Side-chain preferences of a nanobody directed at a bacterial GCN5-related N-acetyltransferase

A tryptophan on a β-strand near the amino terminus is the landmark of this site on the target, a bacterial GCN5-related N-acetyltransferase. Beside it lie a helix and loops that mix small nonpolar side chains with lysine and glutamate. All structures and binding outcomes described here come from a predictive model, and none has been measured experimentally.

Target sequence: MVMEWKHLDYVISDDKSLINPAAVHGFLRTSYWAADRSLEIVQKSIENSLCFGVYLDGEQVGFARAVTDGATTAFLADVIIEQSHRGRGLGKKVVAAAMEHPQIAELTHILKTKDAHGLYEQFGFIRSEFMIKRR

Starting nanobody: QWQLVESGGGLVQAGGSLRLSCTASGFTFSLKNMAWYRQTAGNEREWVAFIFDDGDTGYAKSVKGRFTISRDNAKNTVYLQMNSLKPEDTAVYYCATREIFAGGRSRWHWGQGTPVTVSS

The two are predicted to dock like this:
């Protein structure tokens, strides 16, 4: 099912056919967590996730994705707004749309963040323990 | 007790309009996002429209431009104005909201539903 939300003049949509992988790759190059991710990996992650695009006048200016089995857990990842569009509530709104999405709204939501704890705590996230094995 | 009570459903000819209402009690309505879902026999509930506590809205593609969700926080009521109705809009319509608990757990609360039949 395709769903659409509005915030200011922006549109948020879960329609994967609207996602521009090159734009998402470009946004992620400015991130601390995914700057070296290849376009091929970006494309594969989009194919295998519930994805949200943020658009102004048809141009993609933001992205978020949820890695999920649709049954137990959704890992919220790659929440990013193009720099010139930040400070307008878009990050908060795309997270809100993702968390309310009917495919994942009742699942456990997990994320990893370096410095956005205050944002996510507003949605009920709590700090918790987990282990990471890097590759 | 969280309660949601829908009203306004009925029989209408294709091209017609209906306005659904959902009155809420037992929680602070102005702080909650509200949704309309619908369900046809033998199918899962389908998301129709959504309104954030700040008034921003979202719609399923199939109803965008025809349906309008709105809220009146003074009356603890969310509305669904349905215009240009089609036979495929025939369903039981449910008002819903999500209760969020500490620790990130949540639960949906549903009304009992209001039937809408659109005849051709």
């Amino acid at each position: 099912m395709v769903m659409e939300w509005k915030h200011l003049d922006y549109v948020i949509s879960d329609d994967k056919s609207l996602i521009n992988p090159a734009a998402v790759h470009g946004f992620l190059r400015t991130s601390y967590w995914a700057a070296d991710r290849s376009l091929e990996i970006v494309q594969k992650s989009i194919e295998n996730s519930l994805c949200f695009g943020v658009y102004l006048d048809g141009e993609q200016v933001g992205f978020a994705r949820a890695v999920t089995d649709g049954a137990t857990t959704a890992f919220l990842a790659d929440v990013i707004i193009e720099q010139s569009h930040r400070g307008r509530g878009l990050g908060k709104k795309v997270v809100a749309a993702a968390m309310e999405h009917p495919q994942i709204a009742e699942l456990t939501h997990i994320l990893k963040t370096k410095d956005a704890h205050g944002l996510y705590e507003q949605f009920g996230f709590i700090r918790s323990e987990f282990m990471i094995k890097r590759r | 007790q969280w309660q949601l009570v829908e009203s306004g459903g009925g029989l209408v000819q294709a091209g017609g309009s209906l306005r659904l209402s959902c009155t809420a009690s037992g929680f602070t309505f102005s702080l909650k996002n509200m949704a309309w879902y619908r369900q046809t026999a033998g199918n899962e509930r389908e998301w129709v429209a959504f309104i954030f506590d700040d008034g921003d809205t979202g719609y399923a593609k199939s109803v965008k431009g025809r349906f309008t969700i709105s809220r009146d926080n003074a009356k603890n009521t969310v509305y669904l104005q349905m215009n240009s109705l089609k036979p495929e809009d025939t369903a039981v319509y449910y008002c819903a909201t999500r209760e969020i608990f500490a620790g990130g757990r949540s639960r949906w609360h549903w009304g009992q539903g209001t039937p809408v039949t659109v005849s051709s």

Numbering runs sequentially along each chain and follows no antibody scheme. Residues belong to the nanobody unless identified as the target's. Each variant is compared with the template, the best design up to that point.

1. Changing aspartate 56 to serine, threonine 57 to glutamine and glycine 104 to glutamine gives a much lower predicted affinity. In the template's CDR2, Asp56 hydrogen-bonds to target His7 and forms a salt bridge with target Lys93, while Thr57 pairs backbone to backbone with target Lys6. Gly104 in CDR3 only grazes target Gly124. The variant cannot be placed reliably on the target. Loss of the carboxylate is a plausible cause, but this variant does not separate the three changes.

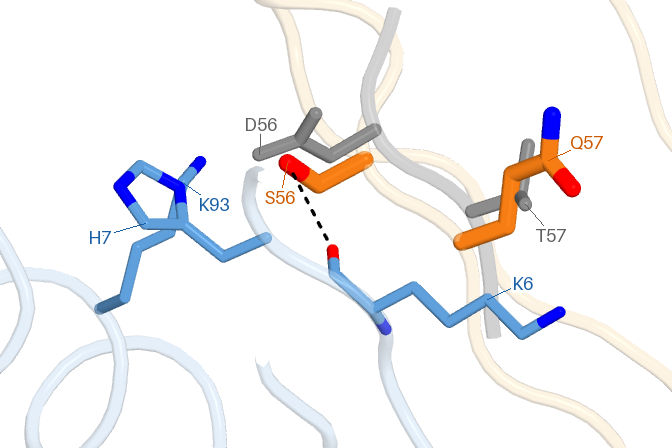
Aspartate 56 to serine and threonine 57 to glutamine are shown near target Lys6, His7 and Lys93, with old side chains gray, new ones orange and target residues blue. Here and below, any dashes link polar atoms that lie close in one sampled model; the discussion ignores those that don't recur across predictions.

2. With glycine 104 to tyrosine, the design ranks worse. The ring rests against target Gly124 and Ile126, where glycine made only a glancing contact. The added contact does not explain the decline, which may instead reflect a need for glycine's backbone freedom in this loop.

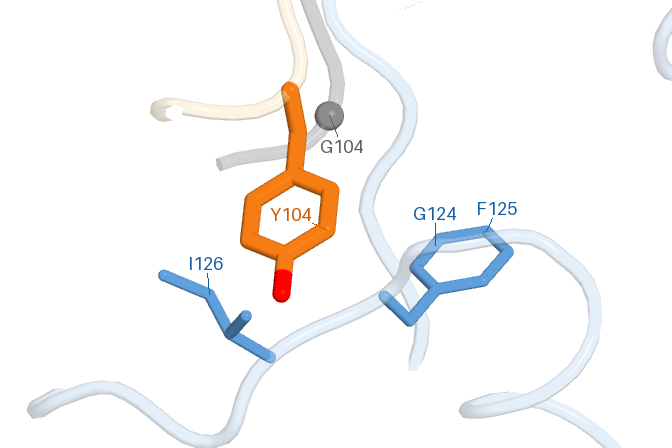
Glycine 104 to tyrosine is shown beside target Gly124, Phe125 and Ile126.

3. The combination of glycine 58 to tryptophan, arginine 98 to leucine and glycine 104 to tyrosine is predicted to bind far more weakly. In CDR2, Trp58 presses on target Trp5 and Ala97, whereas glycine scarcely met the surface. In CDR3, Leu98 contacts target Glu100 and Ala105 without arginine's salt bridge and hydrogen bond to them, and Tyr104 finds no lasting partner. Although new contacts form elsewhere, the backbone bond from Thr57 to target Lys6 disappears. The bulky indole may pry the paired strands apart, but its effect is not isolated.

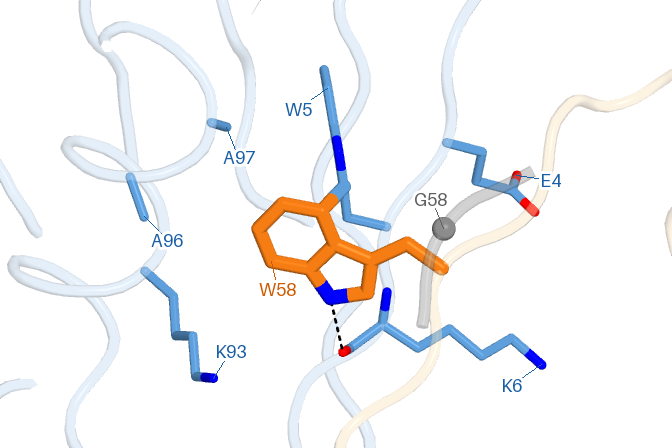
Glycine 58 to tryptophan is shown among target Glu4, Trp5, Lys6 and Ala97.

4. Predicted affinity is far lower after changing asparagine 33 to arginine. This CDR1 position goes from brushing target Glu100 to forming a salt bridge with it, so the contacts alone do not account for the result. Arg98 already pairs with that glutamate, and a second long cation may crowd or repel it.

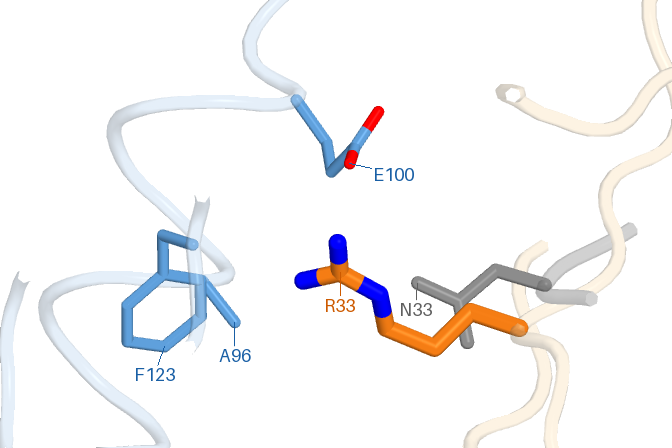
Asparagine 33 to arginine is shown with target Ala96, Glu100 and Phe123.

5. On its own, aspartate 56 to serine is predicted to diminish binding sharply. The short, neutral serine loses both the hydrogen bond to target His7 and the salt bridge to target Lys93, and hardly reaches either residue. The carboxylate appears to tie the target's strand and helix to CDR2, and its removal could suffice to explain variant 1.

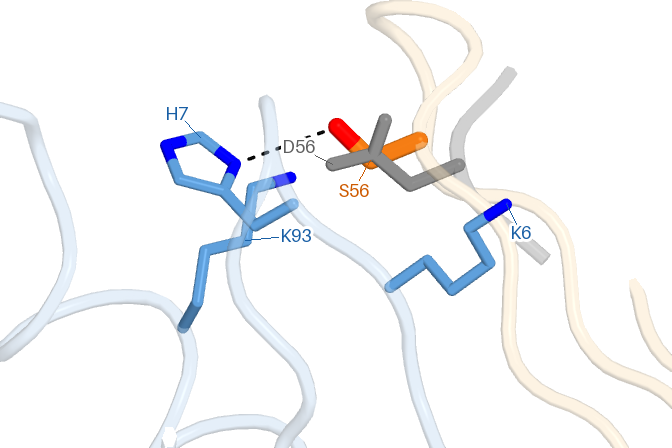
Aspartate 56 to serine is shown facing target Lys6, His7 and Lys93.

6. Together, tyrosine 59 to aspartate, glycine 103 to tyrosine and serine 106 to glycine leave the ranking about the same. Asp59 in CDR2 keeps the backbone bond to target Glu4, though it brings like charges close. In CDR3, Tyr103 turns a marginal contact into packing against target Ile126 and a backbone bond with target His109, while position 106 stays peripheral. Trp108 loses its hydrogen bond to target Glu106. Gains and losses may cancel, and the starting design remains the template.

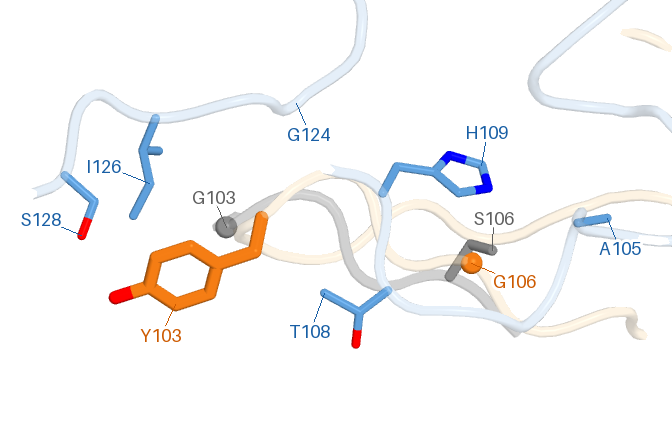
Glycine 103 to tyrosine and serine 106 to glycine are shown near target Ala105, His109 and Ile126, with the old nanobody superposed on the new pose.

7. The variant carrying aspartate 54 to threonine ranks far worse. In the template, Asp54 of CDR2 joins Asp56 in pairing with target Lys93. Threonine cannot supply that charge, and no dependable complex is modelled. Taken with variant 5, this suggests that both aspartates are needed around the lysine.

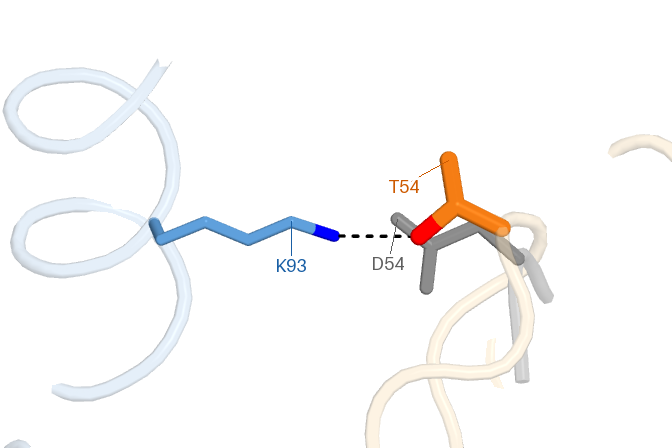
Aspartate 54 to threonine is shown next to target Lys93.

8. Changing tryptophan 108 to histidine is predicted to boost binding. Both CDR3 side chains lie against target Glu106 and hydrogen-bond to it, but His108 adds a bond through its backbone. The smaller ring may let the loop settle closer, outweighing a lost contact between framework Glu46 and target Met1. This variant becomes the template.

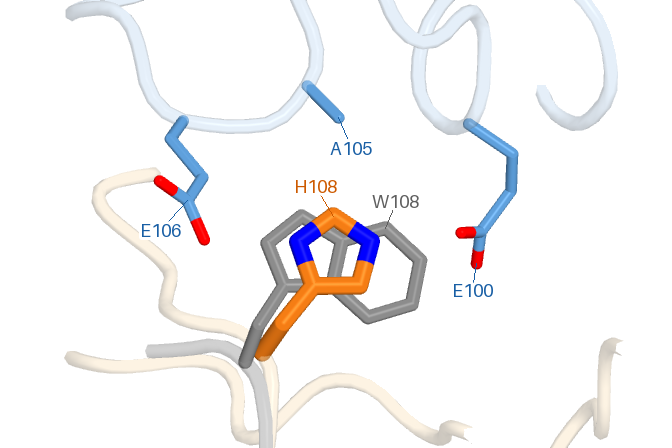
Tryptophan 108 to histidine is shown with target Glu100, Ala105 and Glu106.

9. With threonine 57 to proline, glutamate 99 to arginine and histidine 108 to phenylalanine, predicted affinity is higher. Pro57 preserves the backbone bond to target Lys6 and may stiffen CDR2. Position 99 in CDR3 has no persistent target contact before or after. Phe108 gives up the side-chain hydrogen bond to target Glu106, keeps the backbone one and extends its packing to target Ala105. Phe50 also gains contact with target Trp5. No single change can take the credit, and all three enter the template.

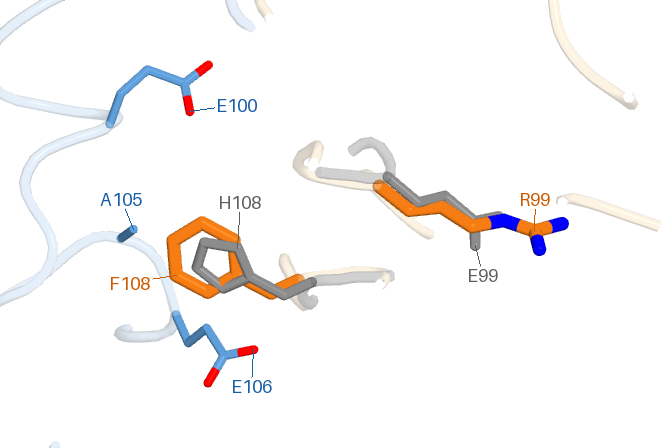
Histidine 108 to phenylalanine and glutamate 99 to arginine are shown with target Glu100, Ala105 and Glu106.

10. Much weaker binding is predicted for phenylalanine 52 to aspartate. The CDR2 ring normally sits against target Trp5, Lys93 and Ala96, between strand and helix. Aspartate still touches the tryptophan and gains a salt bridge to the lysine, but leaves the alanine, and framework Trp47 parts from target Trp5. An extra ion pair seems a poor exchange for covering this largely nonpolar patch.

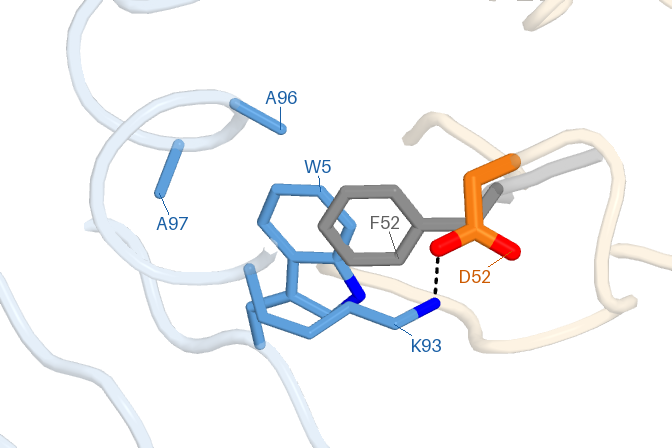
Phenylalanine 52 to aspartate is shown among target Trp5, Lys93, Ala96 and Ala97.

11. Made alone, the change of arginine 98 to leucine yields a design predicted to bind more tightly. Leucine forfeits the salt bridge to target Glu100 but stays packed against that residue and target Ala105. Asn33 now also rests on the glutamate, and Phe108 reaches target Pro102. A compact nonpolar side chain probably fits more snugly and costs less to remove from water. Leu98 joins the template, and its result here suggests that the other changes drove the decline of variant 3.

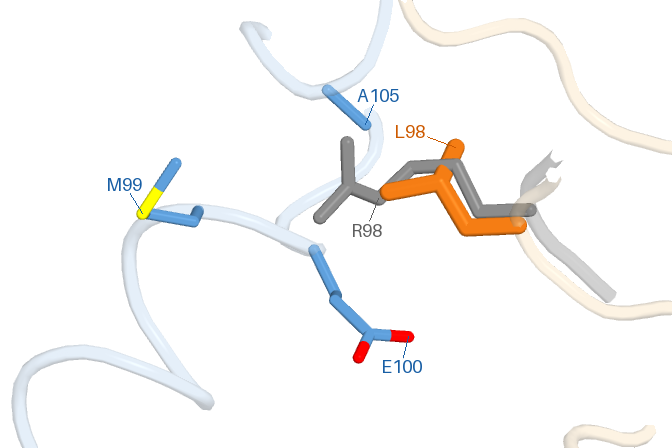
Arginine 98 to leucine is shown beside target Met99, Glu100 and Ala105.

12. Combining phenylalanine 52 to arginine, serine 106 to aspartate and arginine 107 to serine lowers predicted affinity greatly. In the template's CDR3, Ser106 only skims the surface, whereas Arg107 lies along target Glu106 and hydrogen-bonds to its backbone. The variant's placement is too uncertain to interpret. Replacing the ring at 52 with a positive charge near target Lys93 is a likely liability, though either CDR3 change may contribute.

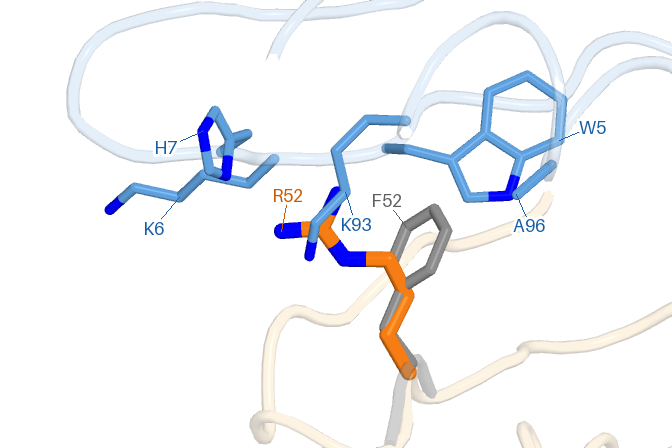
Phenylalanine 52 to arginine is shown near target Trp5, Lys93 and Ala96, with the variant superposed on the earlier design's pose.

13. Tyrosine 59 to glycine leaves predicted affinity essentially unchanged. The hydrogen bond to target Glu4 involves only backbone atoms and survives removal of the ring. As in variant 6, the side chain seems to matter little, and the template keeps Tyr59.

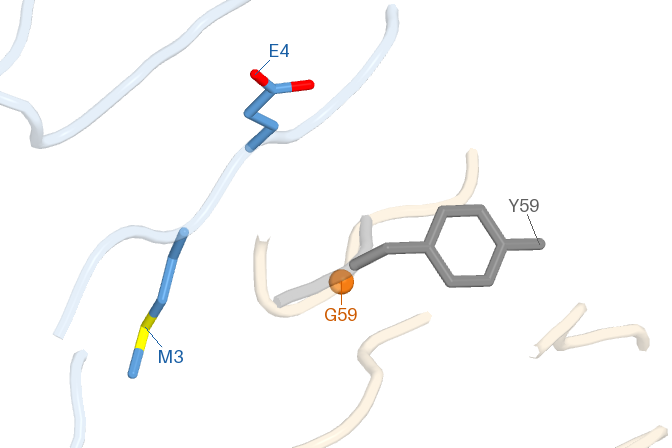
Tyrosine 59 to glycine is shown alongside target Met3 and Glu4.

14. The design with phenylalanine 50 to methionine ranks about level with the template. Methionine meets the same target residues, Trp5 and Glu100, while nearby packing is gained in some places and lost in others. Hydrophobic bulk, aromatic or not, appears sufficient at this CDR2 position. The change is not carried forward.

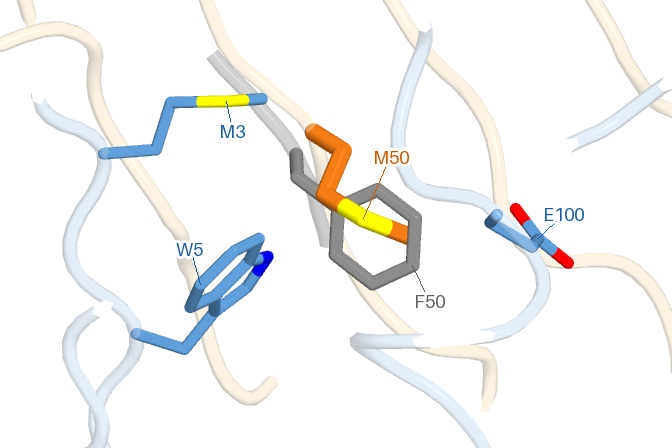
Phenylalanine 50 to methionine is shown with target Met3, Trp5 and Glu100.

15. Changing phenylalanine 52 to leucine is predicted to diminish binding severely. Leucine retains contact with target Lys93 but not with target Trp5 or Ala96. The loss spreads, as Trp47 leaves target Trp5 and His101, and Phe108 leaves target Pro102. Hydrophobicity alone seems insufficient here, and the reach and flat face of the ring probably matter.

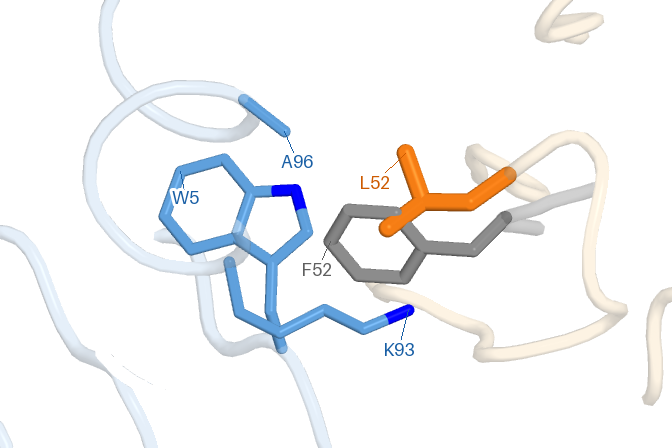
Phenylalanine 52 to leucine is shown against target Trp5, Lys93 and Ala96.

16. A variant uniting phenylalanine 52 to leucine, proline 57 to alanine and leucine 98 to threonine ranks far worse. The changes remove the ring beside target Trp5, relax the backbone paired with target Lys6 and shorten the side chain lying on target Glu100 and Ala105. No trustworthy binding geometry emerges. Given variant 15, Leu52 could explain the decline alone, so the other two effects remain unresolved.

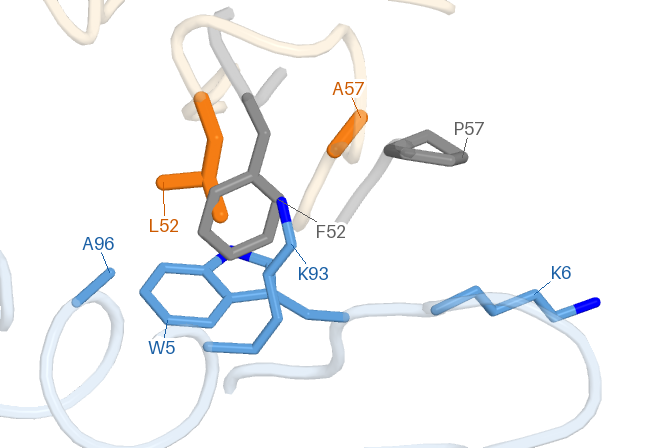
Phenylalanine 52 to leucine and proline 57 to alanine are shown with target Trp5, Lys6, Lys93 and Ala96.

The best design overall is variant 11, which ranks far better than the start and has a confidently predicted interface. It carries threonine 57 to proline, arginine 98 to leucine, glutamate 99 to arginine and tryptophan 108 to phenylalanine.

Final nanobody: QWQLVESGGGLVQAGGSLRLSCTASGFTFSLKNMAWYRQTAGNEREWVAFIFDDGDPGYAKSVKGRFTISRDNAKNTVYLQMNSLKPEDTAVYYCATLRIFAGGRSRFHWGQGTPVTVSS

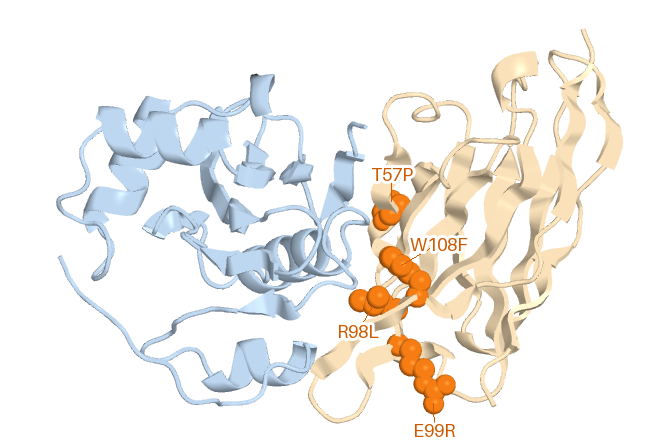
The whole final complex is shown with the target pale blue, the nanobody pale orange and the side chains that differ from the start as orange spheres.

For this target, the predictions favor an interface centred on CDR2, with phenylalanine at 52 spanning target Trp5, Lys93 and Ala96, and aspartates at 54 and 56 pairing with that lysine. Framework Trp47 and a hydrophobic residue at 50, phenylalanine or methionine, complete the packing around target Trp5. Positions 57, 59 and 61 bond through their backbones to target Lys6, Glu4 and Val2, with proline accommodated at 57 and wide latitude at 59. In CDR3, the predictions prefer leucine to arginine at 98, and a ring smaller than tryptophan at 108 against target Glu106. They disfavor charged or aliphatic replacements at 52, loss of either aspartate, arginine at 33, tyrosine at 104 and, less certainly, bulk at 58. A new salt bridge is no guarantee of higher predicted affinity here, particularly when it comes at the expense of nonpolar packing.